# Substitutions in a minibinder against a Pseudomonas recombinase

Target sequence, possibly a single domain of the recombinase: MPKGNKPTASPFSLAKGVALLIPNDKKIPVPSQLIWIRHMAGDGQGVMTVVDSLKELEALLPASCVWVASPLYVTKELRKTIGETPLFVASLPGLEGKELDDAIDIIQFEYRSQKLLANAVSRNNALKASAKAAENFSETAANLESILRKLWKEEGATLKNVAQQLTNMRIPTSTGADVWHATQVRRLLMKLGLY

Starting binder: MKKKESKKLLKKMEKSIKKLKKVVKERSKESGSSFYNIILQFLDRIDDIIKGMKSGRLKGVSIKSVERIFSKLQRLITKLLYN

The site is a helical stretch of the target running from K98 to L117. It mixes acidic residues (E99, D102, D105, E110) with hydrophobic ones (I106, I107, F109, L116, L117), and the 83-residue binder meets it with helices 2 and 3 and the loop between them. All structures here, and all verdicts on whether binding rises, falls or holds, come from computation rather than measurement.

Each variant is built on the running best, initially the starting binder, and compared with it.

## I69->M and K72->G

Both positions lie in binder helix 3. I69 rests against target D105, I106 and F109, while K72 touches I106 and forms salt bridges with D102 and D105. With these substitutions, the binder is predicted to bind less readily, and neither is kept.

The variant has no reliably modelled pose. Glycine removes a positive charge and tends to destabilize helices, which may explain the loss, although methionine could contribute.

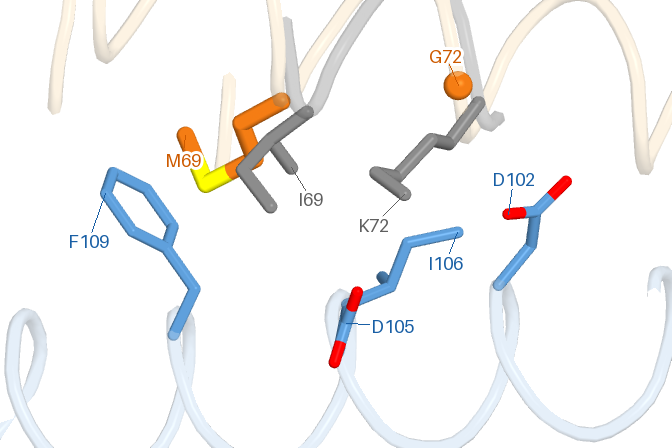
K72->G and I69->M are laid onto the earlier pose near target D102, D105, I106 and F109, with old side chains gray, new ones orange and target residues blue. Dashes in these pictures mark polar contacts in a single prediction; the text follows the consensus of the predictions, so the two can differ.

## F35->H

F35, in the binder loop before helix 2, has no persistent contact with the target. The substitution makes for a better predicted binder, which becomes the running best.

H35 hydrogen-bonds to the backbone of target P93. Histidine keeps a flat ring but adds polar nitrogens, which probably lets it engage a loop backbone as phenylalanine cannot.

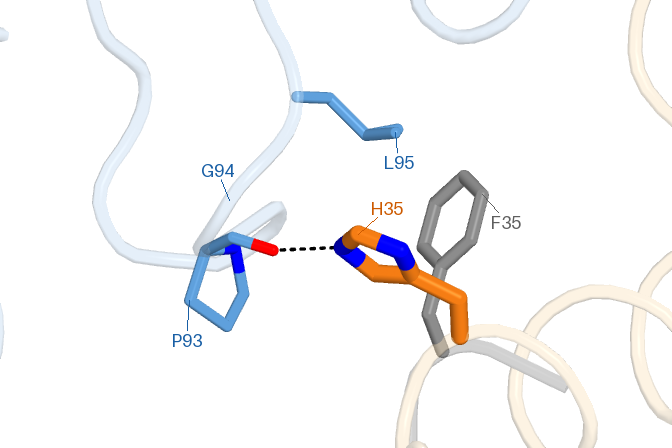
F35->H is shown near target P93, G94 and L95, with the old binder laid onto the new pose.

## L58->F

L58, in the binder loop between helices 2 and 3, lies against target L116 and L117. For L58->F, predicted binding is lower, so leucine stays.

F58 keeps those neighbors and also reaches target S113. The contacts do not explain the decline, though a rigid ring may fit this aliphatic patch less comfortably.

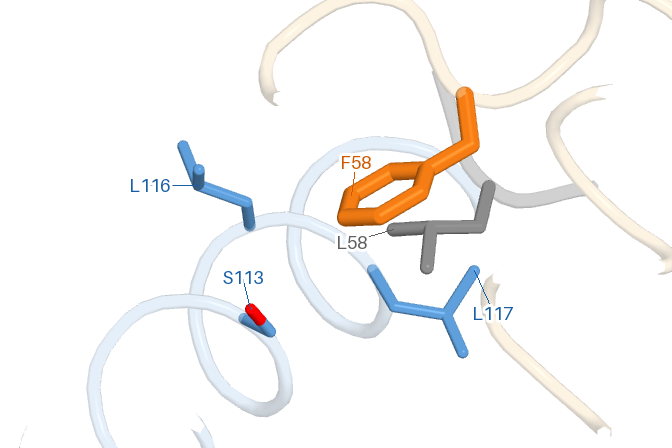
L58->F is shown with target S113, L116 and L117.

## D44->N

D44 is in binder helix 2 and makes no lasting target contact. The likely result of D44->N is no change in binding, and it is not adopted.

N44 also stays clear of the target, so the lost charge apparently matters little here.

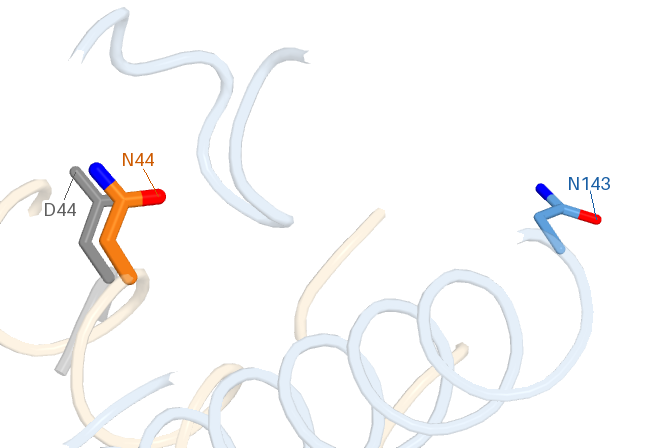
D44->N is shown with target N143.

## H35->Y, D44->Y and L76->F

Binder H35 bonds to the backbone of target P93, D44 has no partner, and L76 in helix 3 touches target E99 and A103. Predicted engagement of the target wanes in this variant, which is set aside.

The binder adopts a different pose. Y35 lies against target A103 without the backbone bond, F76 meets I106, and Y44 remains unengaged. The bulkier rings may be incompatible with the earlier fit, but their effects cannot be separated.

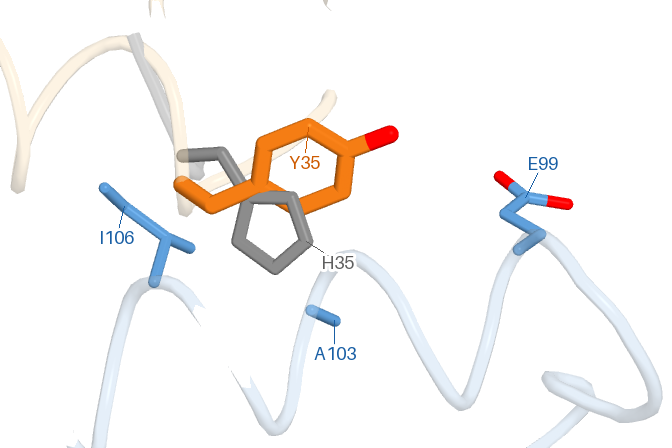
H35->Y is shown near target E99, A103 and I106, with the old binder laid onto the new pose.

## H35->K, V61->T and I69->M

Besides the bond from H35 to target P93, these substitutions involve binder loop residue V61, which touches target F109, and I69, which touches D105, I106 and F109. The variant shows a loss of predicted affinity and is dropped.

K35 finds no steady partner, T61 still meets F109, and M69 retains D105 and F109 but loses I106. The missing hydrogen bond and the reduced hydrophobic contact are both plausible causes.

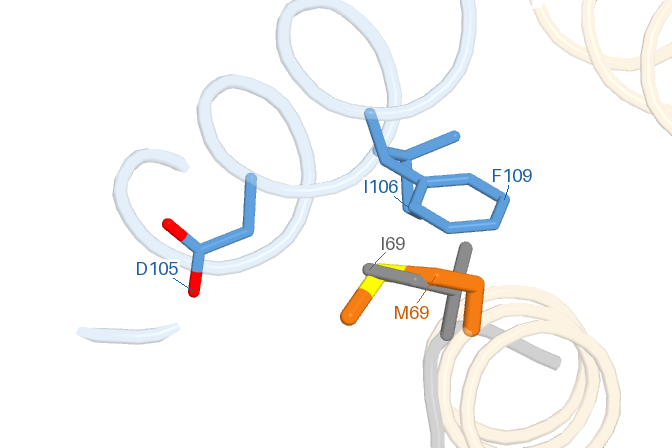
I69->M is shown with target D105, I106 and F109.

## S34->E, F42->L and N83->R

Binder loop residue S34 and terminal N83 have no stable target contacts, whereas F42 in helix 2 sits against target A103, I106 and I107. So changed, the binder is predicted to bind far more readily, and all three substitutions enter the running best.

L42 keeps the neighbors of F42, and neither E34 nor R83 engages the target. Elsewhere, binder I38 gains target L92 and L95 and R45 gains I107, while K72 loses its packing against D105. The smaller leucine may let helix 2 settle closer, but no variant isolates it.

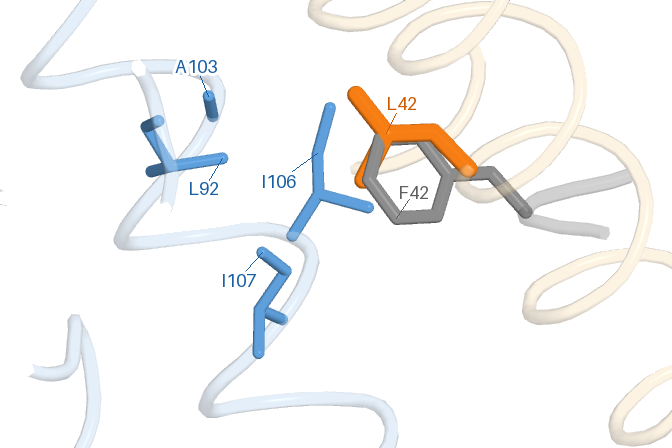
F42->L is shown with target L92, A103, I106 and I107.

## I69->L and L73->F

In binder helix 3, I69 now touches target I106 and F109, and L73 touches I106. Together the substitutions make for a much worse predicted binder and are discarded.

No dependable pose emerges. Reshaping neighboring side chains around target I106 may spoil a close fit, even though both remain hydrophobic.

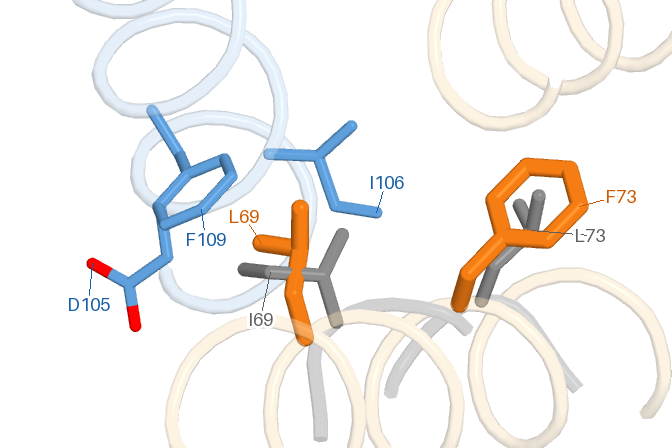
I69->L and L73->F are shown with target D105, I106 and F109.

## E34->R and L80->F

Binder E34 has no regular partner, and L80, late in helix 3, touches target L95. For this pair, predicted binding is about steady, and the running best stands.

R34 reaches target P93, and F80 touches E99 as well as L95. Binder K72 regains its packing against D105, while L76 loses A103. These peripheral gains may be small or offset by that loss.

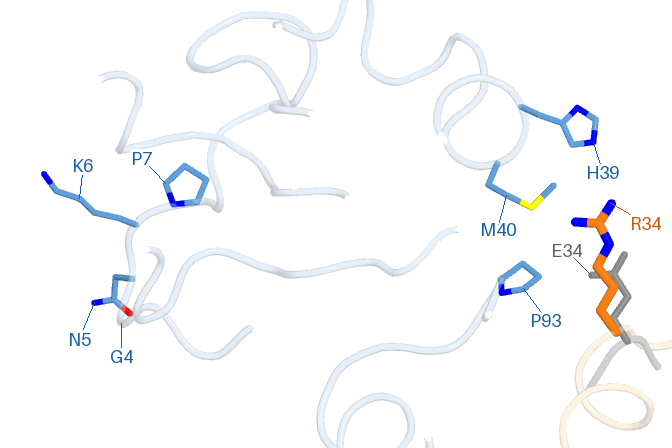
E34->R is shown with target G4, N5, K6, P7, H39, M40 and P93.

## S31->I

S31 lies in the binder loop before helix 2, without sustained target contact. S31->I likely leaves binding unchanged and is not carried forward.

I31 finds no partner either, so its hydrophobic surface seems to go unused. Binder I69 gains target D105, while I38 and L80 lose L95 and R45 loses I107, suggesting that these contacts can shift at little cost.

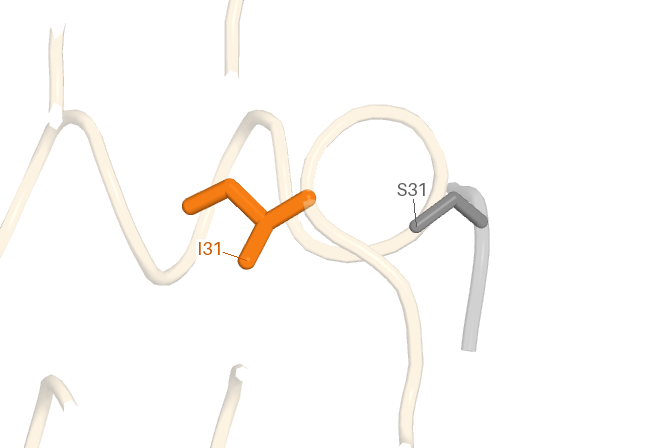
S31->I is shown with the old binder laid onto the new pose and no target residue close enough to draw.

## E34->D, R45->L and V61->A

Binder E34 is unengaged, R45 in helix 2 touches target I107 and forms a salt bridge with E110, and V61 touches F109 and S113. Predicted engagement falls sharply, and the variant is rejected.

L45 still touches E110 but cannot pair with its charge. A61 and D34 have no steady contacts, and binder H35 loses target L95. Removing the salt bridge and shortening a hydrophobic side chain probably both contribute.

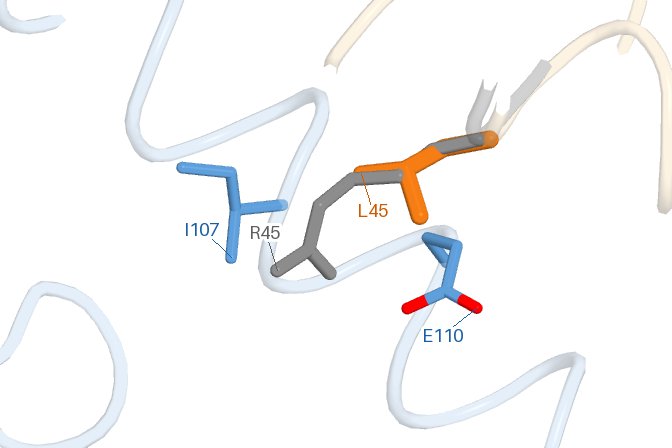
R45->L is shown with target I107 and E110.

## I69->L, L76->E and K79->L

Along binder helix 3, I69 meets target I106 and F109, L76 meets E99 and A103, and K79 forms a salt bridge with E99. The variant suffers a large loss of predicted affinity and is not retained.

Its placement on the target is uncertain. Adding an acid near target E99 while removing that residue's lysine partner would plausibly cause repulsion. I69->L may also matter, since both variants containing it lack a reliable pose.

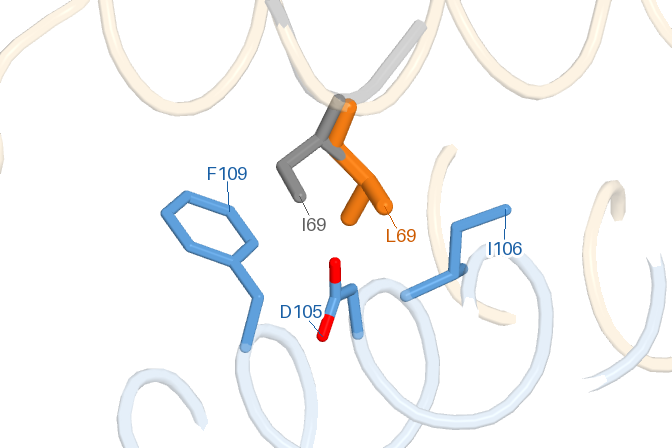
I69->L is laid onto the earlier pose near target D105, I106 and F109.

## E34->P and I38->E

Binder E34 has no fixed partner, while I38 in helix 2 lies against target loop residues L92 and L95. With these substitutions, the binder is expected to bind far less readily, so both are left behind.

The pose changes, placing E38 against target L116, and P34 remains unengaged. A carboxylate probably suits the leucine patch poorly, although proline may also distort the binder loop.

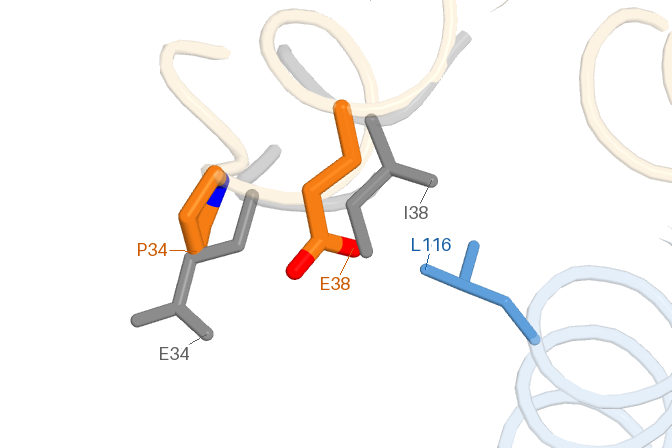
I38->E and E34->P are shown near target L116, with the old binder laid onto the new pose.

## I69->T

Binder I69 contacts target I106 and F109. Threonine here makes for an essentially unchanged predicted binder, and isoleucine stays.

T69 preserves those contacts, though binder H35 loses target L95. Threonine branches at the beta carbon as isoleucine does, so shape may matter more than hydrophobicity here. This is tentative, because methionine and leucine appear only alongside other substitutions.

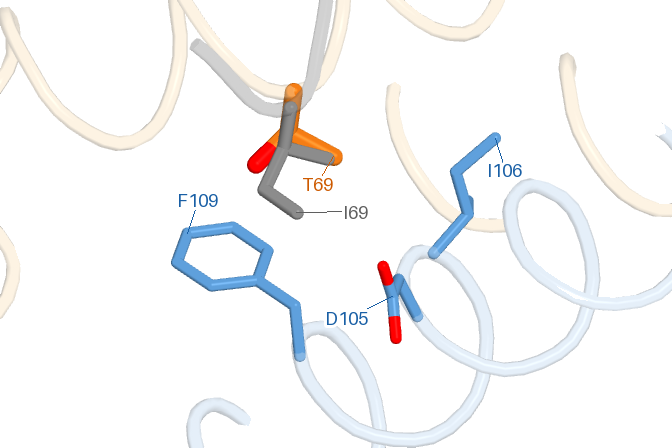
I69->T is shown with target D105, I106 and F109.

## I38->L and R57->I

Binder I38 touches target L92 and L95, and loop residue R57 only grazes L117 and A120. For this pair, predicted binding is higher, and both substitutions join the running best.

I57 nestles against target A120, V121 and N124, whereas L38 merely brushes L92 and I107. The bond from binder H35 to P93 returns, and a backbone hydrogen bond links R45 with target Q114. Binder I46 moves from I106 to F109, I49 loses F109, and R45 loses I107. Better hydrophobic packing at position 57 is a plausible explanation, but that substitution is not tested alone.

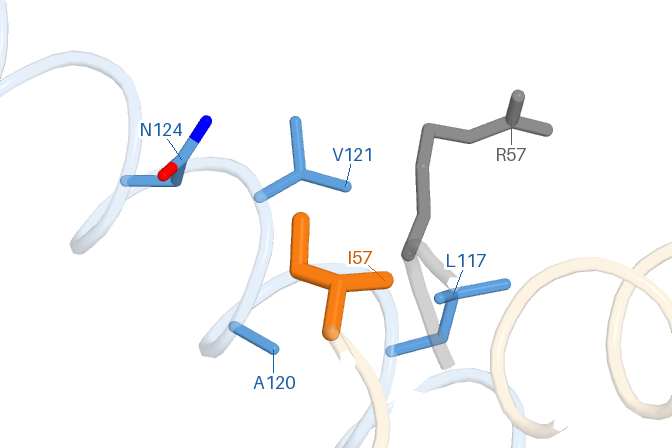
R57->I is shown with target L117, A120, V121 and N124.

## R45->L and K79->R

Binder R45 has a salt bridge with target E110 and the backbone hydrogen bond with Q114, while K79 pairs with E99. The likely result is much worse binding, and the running best is unchanged.

L45 and R79 still touch E110 and E99 respectively, but the polar bonds disappear. Binder K72 also loses its salt bridge with D102, and I46 loses F109. Both variants carrying R45->L fare much worse, which points to the E110 pairing without proving it responsible.

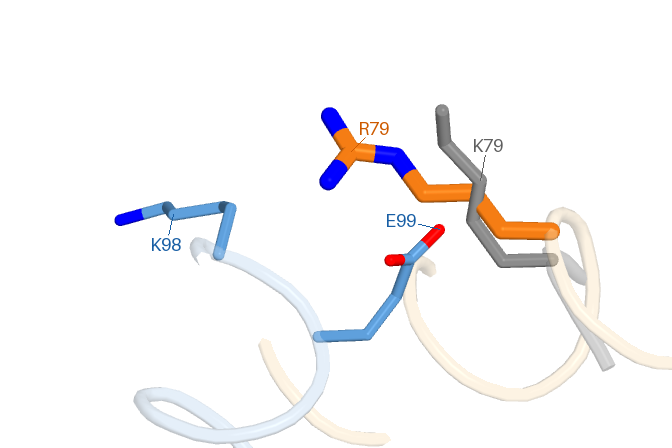
K79->R is shown with target K98 and E99.

## L58->V and K72->L

Binder L58 lies against target L116 and L117, and K72 touches I106 while forming salt bridges with D102 and D105. Predicted engagement weakens greatly, and neither substitution is kept.

V58 only skims target A120, and L72 keeps the lysine's neighbors without balancing their charge. Binder R68 now pairs with D105, L42 trades I107 for E110, and I49 gains L117, while I46 loses F109 and L80 loses L95. These shifts apparently cannot compensate for the shorter side chain and the missing lysine.

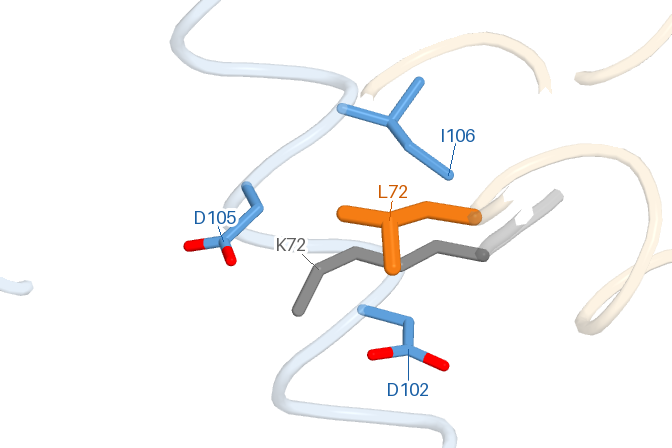
K72->L is shown with target D102, D105 and I106.

## The final design

The best design overall carries S34->E, F35->H, I38->L, F42->L, R57->I and N83->R. It is predicted to bind far better than the starting binder, with a confidently modelled interface.

Final sequence: MKKKESKKLLKKMEKSIKKLKKVVKERSKESGSEHYNLILQLLDRIDDIIKGMKSGILKGVSIKSVERIFSKLQRLITKLLYR

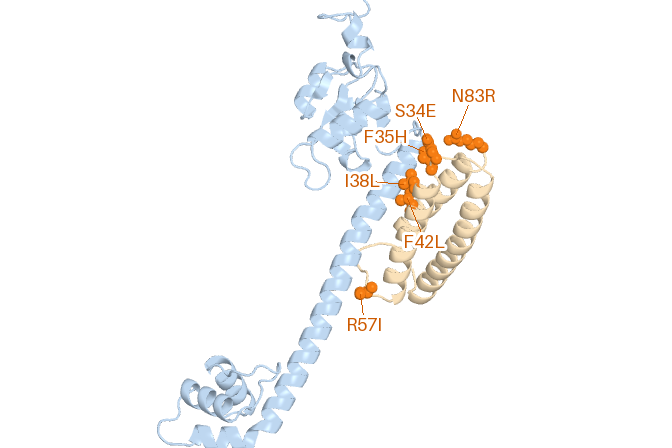
The final complex is shown with the target pale blue, the binder pale orange and side chains that differ from the start as orange spheres.

## What the target wants from a binder

The predictions favor aliphatic side chains over the hydrophobic center of the site. Binder L42, I46, V61, V66, I69 and L73 together cover target I106, I107 and F109, and position 69 also tolerates threonine. Further along, leucine at binder position 58 suits target L116 and L117, and isoleucine at 57 extends the interface to A120, V121 and N124.

They also favor positive charges opposite the target's acids: binder R45 at E110, K72 at D102 and D105, and K79 at E99. At the target loop, histidine at binder position 35 offers a hydrogen bond to the P93 backbone.

The predictions argue against stripping those charges, placing acids at binder positions 38 or 76, shortening the side chains at 58 or 61, and putting phenylalanine at 58, 73 or 76. Apart from L58->F, these cautions rest on combined substitutions. The changes tried alone at 31 and 44, away from the interface, bring no predicted benefit.